A lone tryptophan sits on a helix in the binding site of our target, the KEOPS complex Pcc1-like subunit from a Candidatus Bathyarchaeota archaeon. The starting design, a 94-residue minibinder, rests its third helix against that ring and pairs its first strand with a target strand.

Target sequence: MQRPLEVECSVKLEVKPGLLEPILKALKPETVSLPSRRVTVTIDRVGNKLVLTFKARDLTALRAALNSYLRWFSAVQKTLELV

Starting binder: QEDIVRITIEIADAPDQFPVISRVLELADLPATPRRSIEKRDGRRYATIEVVFRRRSTVKAVKKDLRALMRGRSRARVRLLRSLLSLLDAKERR

In silico complex, binder last:
């Protein structure tokens, strides 16, 4: 089977144990609002880490999704760590 | 005060995806040099990219970041961002 221009990427995010569930809820796909249909993102919990799995049809879509999720994660994490 | 941030990125089939790895690093505008390793699992090779850096956060700076994220977003995202801003406002009053 010929593989199209698909890229699979996993991002592991370490969070403080007490923040795992609040951040997981904040990173739900409907909340982040992906910019392209050419990428799908799933989020799972593995131990004390959040794992984002991206399946993108091209590099541009992957770049946009990573940027969106990492900016979103950073803002949420910073907020919850301050309050 | 300062927090230590650790982000680990894992890319499947990394030996075949080196151009992708380079461009992923461009996306993050990372403040530190990433560390790269290759792991083998279930007959597949994974590139692991780890970025470790120090980050300072203030309520004022985080509120600015949250407001920048609100433009042109879904209702669920805007609702959550406003909730987070409210938490920061309450923190400042203490």
């Amino acid at each position: 089977m010929q593989r199209p221009l698909e890229v699979e990427c996993s991002v592991k995010l370490e969070v403080k144990p007490g923040l795992l569930e609040p951040i997981l809820k904040a990173l739900k796909p409907e909340t982040v609002s992906l910019p392209s249909r050419r990428v799908t993102v799933t989020i799972d919990r593995v131990g004390n880490k959040l794992v984002l799995t991206f399946k993108a049809r091209d590099l541009t879509a992957l770049r946009a999704a990573l940027n969106s999720y990492l900016r979103w994660f950073s803002a949420v994490q910073k907020t919850l760590e301050l309050v | 005060q300062e927090d230590i941030v650790r982000i680990t990125i894992e890319i499947a089939d990394a030996p075949d995806q080196f151009p992708v790895i380079s461009r992923v690093l461009e996306l993050a505008d990372l403040p530190a040099t990433p560390r790269r390793s290759i792991e083998k699992r279930d007959g597949r090779r994974y590139a692991t990219i780890e970025v470790v850096f120090r980050r300072r956060s203030t309520v004022k700076a985080v509120k600015k970041d949250l407001r920048a994220l609100m433009r042109g977003r879904s209702r669920a995202r805007v609702r959550l961002l406003r909730s987070l801003l409210s938490l920061l406002d309450a923190k400042e009053r203490r």

Every structure and binding outcome here is a model's prediction rather than a measurement. Each mutant is built on and compared with the template, the best design so far. Residues belong to the binder unless marked as the target's.

## Arg77→Gln

Arg77, in helix 3, lies against target Trp72. With Arg77→Gln in place, the target is predicted to be engaged about as well as by the template, which stays. Glutamine keeps the tryptophan contact and hydrogen bonds to the backbone of target Thr31, apparently an even trade.

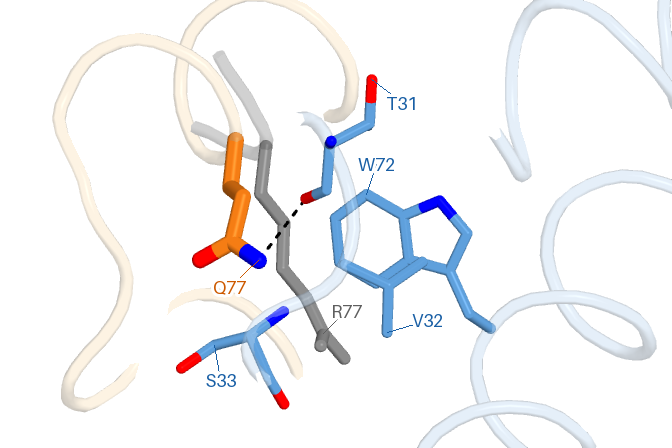
Arg77→Gln near target Thr31 and Trp72, with the old side chain gray, the new one orange and target residues blue. Throughout, dashed lines are the polar contacts of just the one model drawn; the text goes by what most predictions agree on, which may be fewer bonds.

## Asp3→Asn

Asp3, in a loop, sits near the like charge of target Glu81. My read on Asp3→Asn is probably no real difference in predicted affinity. Asparagine rests against that glutamate and helix 1 gains contacts, but any repulsion relieved seems minor. The change is set aside.

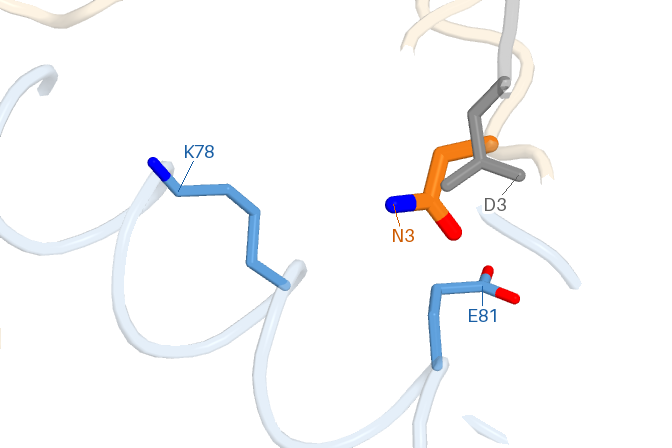
Asp3→Asn beside target Lys78 and Glu81.

## Arg55→Asp

Loop residue Arg55 hydrogen bonds to target Ser74 and Gln77, pairs with target Glu81 and lies against target Lys78. Per the model, binding after Arg55→Asp moves downward. Aspartate gains a salt bridge to the lysine, but Asp65 loses its own. The missing hydrogen bonds and new repulsion from the glutamate probably add to the cost.

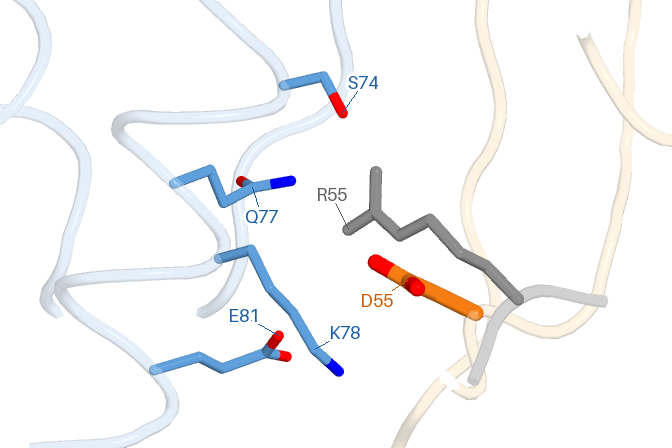
Arg55→Asp among target Ser74, Gln77, Lys78 and Glu81.

## Arg44→His

Arg44, on strand 3, grazes target Glu8. Here's what Arg44→His does to this binder: it lowers predicted affinity. Histidine makes no lasting contact, and Ala12 loses its backbone hydrogen bond to that glutamate, so the arginine may help secure this end of the strand pairing.

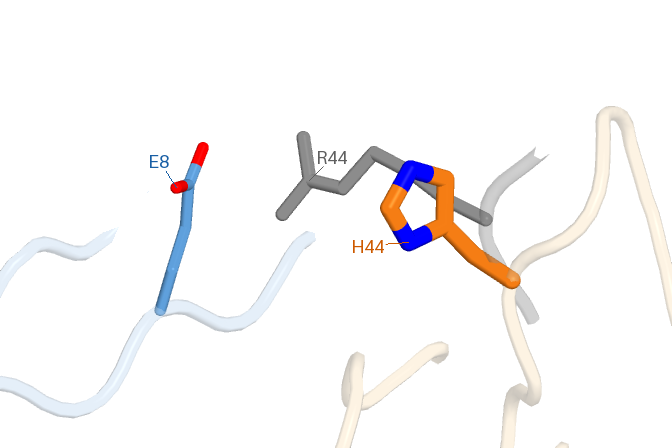
Arg44→His near target Glu8.

## Asp13→Gln

Asp13, in the loop after strand 1, just reaches target Arg3. What Asp13→Gln does to modelled binding is weaken it. Glutamine finds no stable partner, and I suspect a loose attraction to the arginine has been lost.

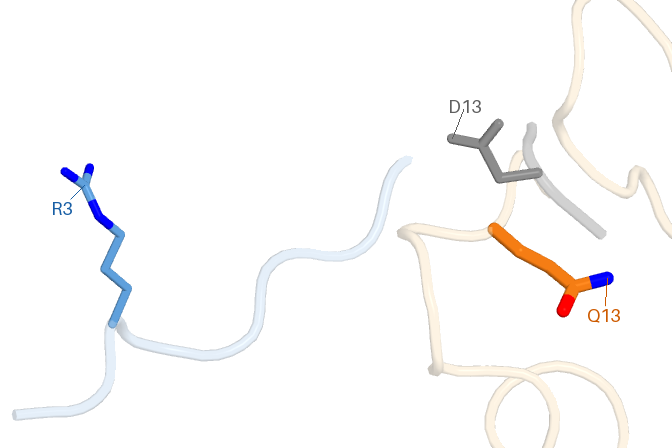
Asp13→Gln near target Arg3.

## Leu27→Tyr

Leu27, in helix 1, has no consistent target contact. With Leu27→Tyr in place, predicted engagement is poorer than the template's. Tyrosine reaches target Asn67, and Asp3 gains a salt bridge to target Lys16, so the contacts don't explain the loss.

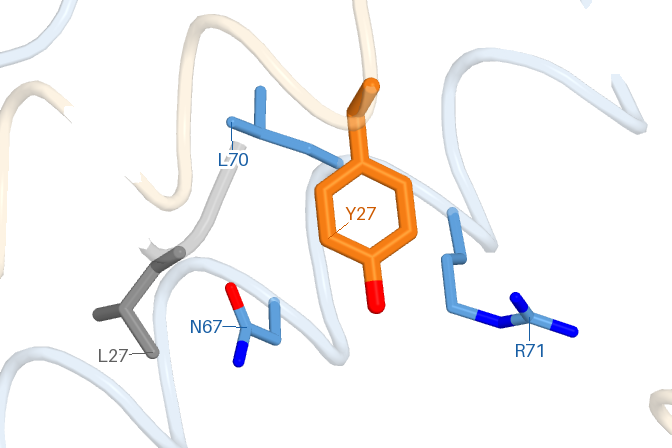
Leu27→Tyr near target Asn67, Leu70 and Arg71, with the old binder overlaid on the new pose.

## Leu88→Ala

Leu88, in helix 3, nestles against target Thr79 and Leu82. I read the prediction for Leu88→Ala as probably no real difference, so leucine stays. Alanine only brushes target Leu82, but Val59 now meets that residue, which may compensate.

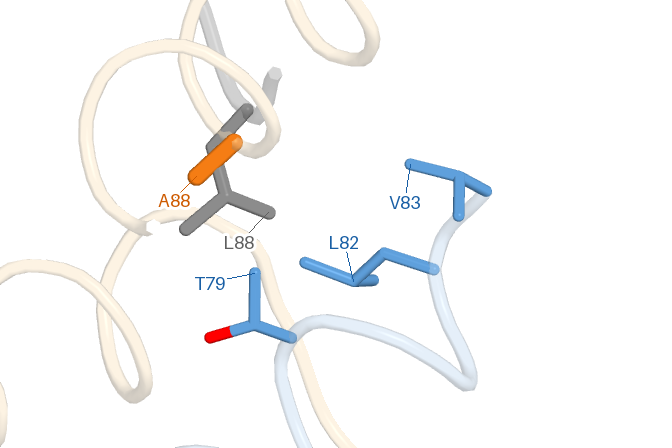
Leu88→Ala beside target Thr79, Leu82 and Val83.

## Leu80→Met

Leu80, also in helix 3, contacts target Ala26 and Trp72. Per the model, Leu80→Met moves binding neither up nor down, and the template stands. Methionine keeps the alanine contact but leaves the tryptophan, perhaps offset by a new hydrogen bond from Arg77 to target Ser68.

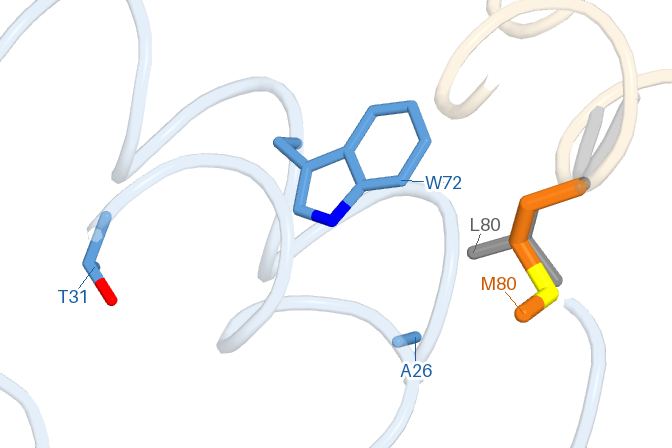
Leu80→Met among target Ala26, Thr31 and Trp72.

## Ile9→Gly

Ile9, midway along strand 1, sits against target Val11. Here's what Ile9→Gly does: it sharply lowers predicted affinity. The model can no longer place the binder reliably. Glycine removes a hydrophobic side chain and loosens the backbone, which plausibly undermines the strand pairing.

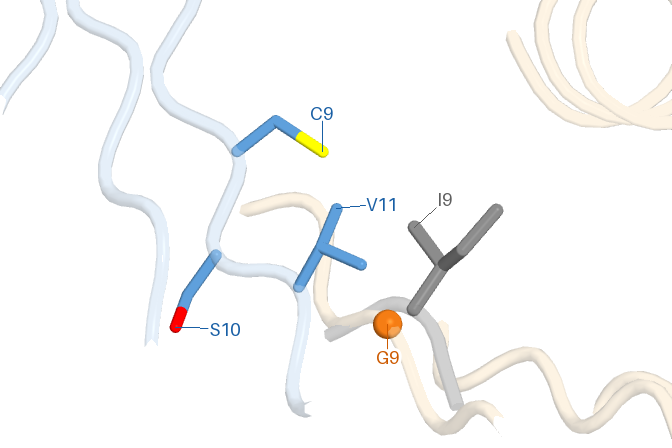
Ile9→Gly opposite target Cys9, Ser10 and Val11.

## Ala28→Asn

Ala28, in helix 1, makes no lasting target contact. The computed effect of Ala28→Asn is to strengthen binding, and this mutant becomes the template. Asparagine only skims target Leu70, but Val5 now meets target Val15 and Phe73, and Gln17 meets target Leu59. The benefit may lie in how the whole binder settles.

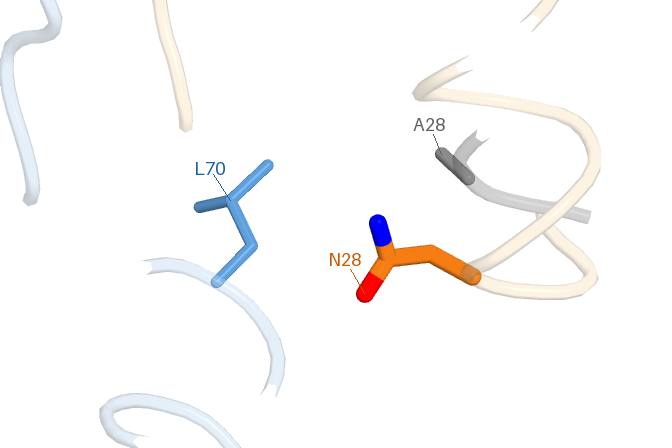
Ala28→Asn near target Leu70, with the old binder overlaid on the new pose.

## Arg77→Gln alongside Asn28

In this template, Arg77 hydrogen bonds to the backbone of target Thr31 and touches target Val32, Ser33 and Trp72. With Arg77→Gln in place, the target is predicted to be engaged better, and the change is kept. Glutamine bonds to the backbone of both target Thr31 and Val32 while retaining the tryptophan contact. Since the same change was neutral earlier, its value probably depends on the pose adopted with Asn28.

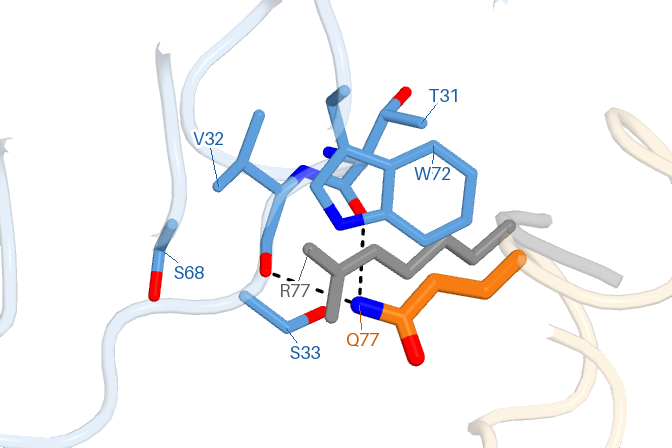
Arg77→Gln among target Thr31, Val32, Ser33 and Trp72.

## Arg55→Met, Val62→Thr, Arg73→Ala and Val78→Arg

Arg55 bonds to target Ser74 and Gln77, and Val62, in helix 2, touches target Lys78 and Leu82. Loop residue Arg73 sits near target Arg71, while Val78, in helix 3, has no regular partner. My read on this set is probably no difference in predicted affinity, and it isn't adopted. Met55 and Thr62 cover much the same surfaces as before, while Ala73 and Arg78 stay clear. Reduced charge repulsion may balance the lost hydrogen bonds.

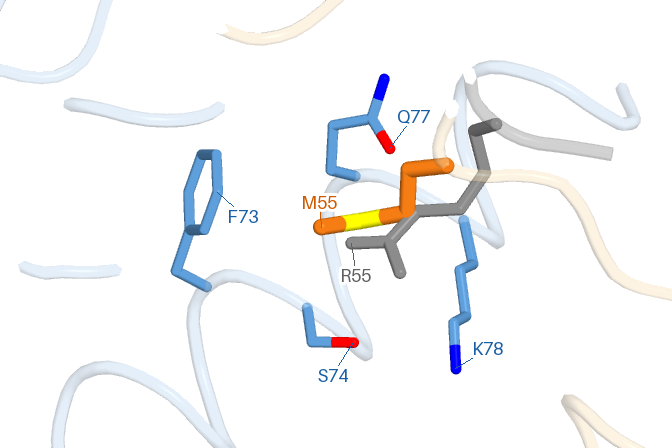
Arg55→Met against target Phe73, Ser74, Gln77 and Lys78.

## Val59→Ile

Val59, in helix 2, grazes target Leu82. Per the model, binding after Val59→Ile stays about level, so valine remains. Isoleucine makes the same glancing contact, suggesting that its extra carbon finds little to do.

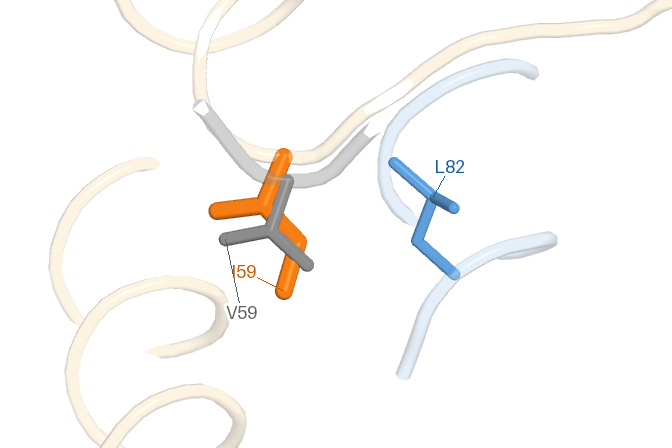
Val59→Ile beside target Leu82.

## Ala12→Pro, Arg55→Phe, Arg73→Ala and Gln77→Arg

Ala12, on strand 1, pairs with the backbone of target Glu8. Arg55 bonds to target Ser74 and Gln77, Arg73 neighbours target Arg71, and the binder's Gln77 holds target Thr31 and Val32. What these changes do to predicted binding is weaken it. Phe55 contacts target Lys78, Glu81 and Leu82, but the hydrogen bonds from positions 12, 55 and 77 disappear. Proline, lacking a backbone NH, is a natural suspect, though no change is isolated.

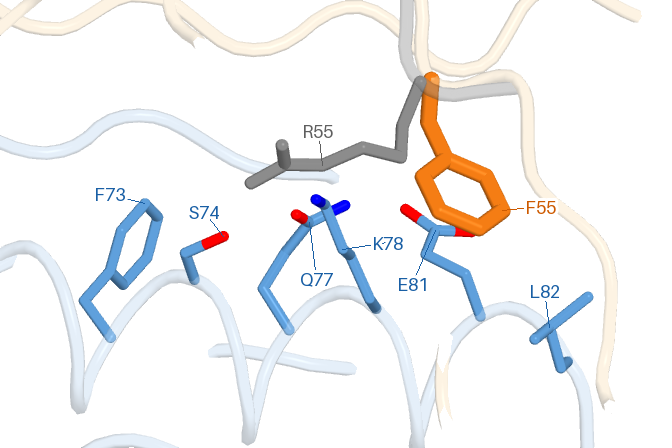
Arg55→Phe near target Gln77, Lys78, Glu81 and Leu82.

## Leu25→Phe, Arg44→Ala, Leu81→Lys and Leu87→Gln

Leu25, in helix 1, brushes target Leu70, and Arg44 now forms a salt bridge with target Glu8. In helix 3, Leu81 leans on target Trp72 and Leu87 skims target Leu80 and Val83. With these changes in place, modelled engagement is far worse. Phe25 and Ala44 lose touch, Lys81 and Gln87 make only faint contacts, and Ala12's backbone bond goes. Losing the salt bridge and putting a charge into hydrophobic packing could both contribute.

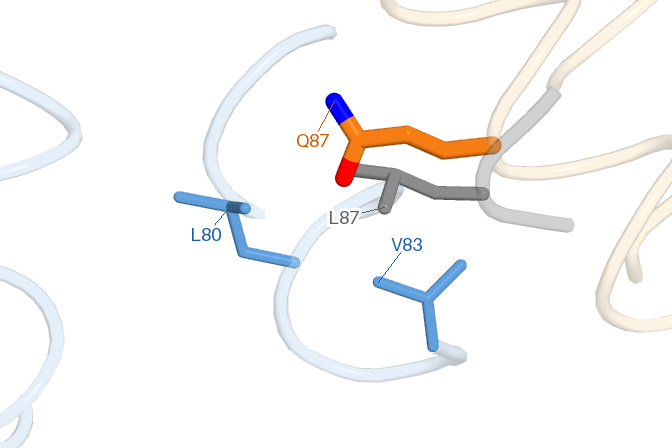
Leu87→Gln beside target Leu80 and Val83.

## Leu69→Ile

Leu69, in helix 2, lies along target Arg71. My read on Leu69→Ile is probably a loss in predicted affinity. Isoleucine keeps that contact, so the cause is unclear, though its beta-branched shape may suit the helix less well.

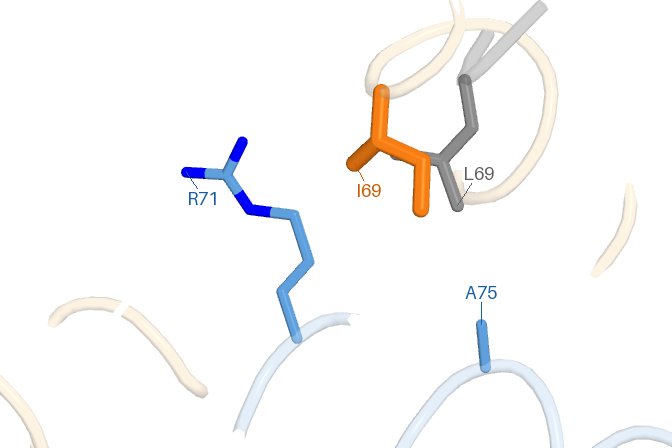
Leu69→Ile near target Arg71 and Ala75.

## Arg55→Phe, Arg56→Glu, Asp65→Glu and Leu80→Met

Arg55 makes its hydrogen bonds close to the like charge of target Lys78, while its loop neighbour Arg56 has no stable partner. Asp65, in helix 2, pairs with that lysine, and Leu80 touches target Ala26 and Trp72. Per the model, binding after these changes moves upward, and all enter the template.

Phe55 spreads across target Phe73, Ser74, Gln77, Lys78 and Glu81. Glu56 stays free, Glu65 preserves the salt bridge, and Met80 adds target Thr31 to leucine's contacts. Broader packing and less positive charge near the lysine may help, but no single change earns the credit: Phe55 also appeared in a losing mutant, and Met80 alone was neutral earlier.

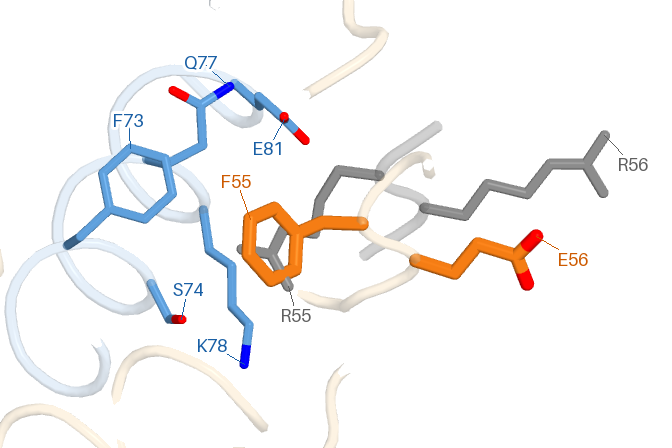
Arg55→Phe and Arg56→Glu with target Phe73, Ser74, Gln77, Lys78 and Glu81.

## Ala76→Gln

Ala76, in helix 3, has no persistent target contact. Here's what Ala76→Gln does to this binder: it leaves predicted affinity about unchanged, so alanine stays. Glutamine just reaches target Glu30 and Thr31, probably too lightly to matter.

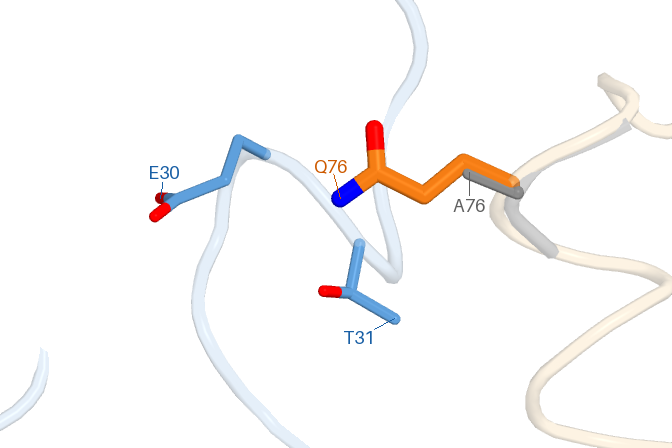
Ala76→Gln near target Glu30 and Thr31.

## What the target wants

The best design carries Ala28→Asn, Arg55→Phe, Arg56→Glu, Asp65→Glu, Arg77→Gln and Leu80→Met. It is predicted to bind far better than the start, with a confidently modelled interface.

Final binder: QEDIVRITIEIADAPDQFPVISRVLELNDLPATPRRSIEKRDGRRYATIEVVFRFESTVKAVKKELRALMRGRSRAQVRMLRSLLSLLDAKERR

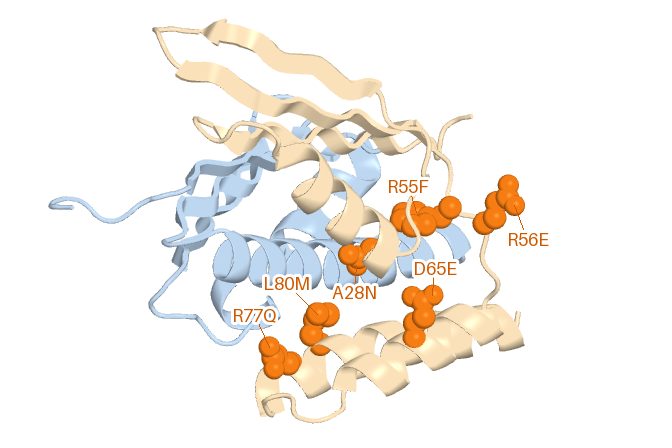
The final complex, with the target pale blue, the binder pale orange and side chains that differ from the start as orange spheres.

The predictions favor an intact first strand, with positions 6, 8, 10 and 12 bonding to the target's backbone and a hydrophobic Ile9 against target Val11. Nearby, they prefer Arg44 facing target Glu8 and an acidic Asp13.

Around target Trp72, they favor nonpolar side chains at 80 and 81, and a glutamine at 77 that reaches the target's backbone. That glutamine helps once Asn28 is present, which in the final model hydrogen bonds to target Asn67 and the backbone of target Arg71. Target Lys78 is met by an acid at 65 and, in the best combination, phenylalanine at 55. Val62, Leu84 and Leu88 cover the patch around target Thr79, although position 88 tolerates alanine.

The predictions argue against glycine at 9, aspartate at 55, tyrosine at 27 and isoleucine at 69. Proline at 12 and lysine at 81 also look worth avoiding, though each was tried only alongside other changes.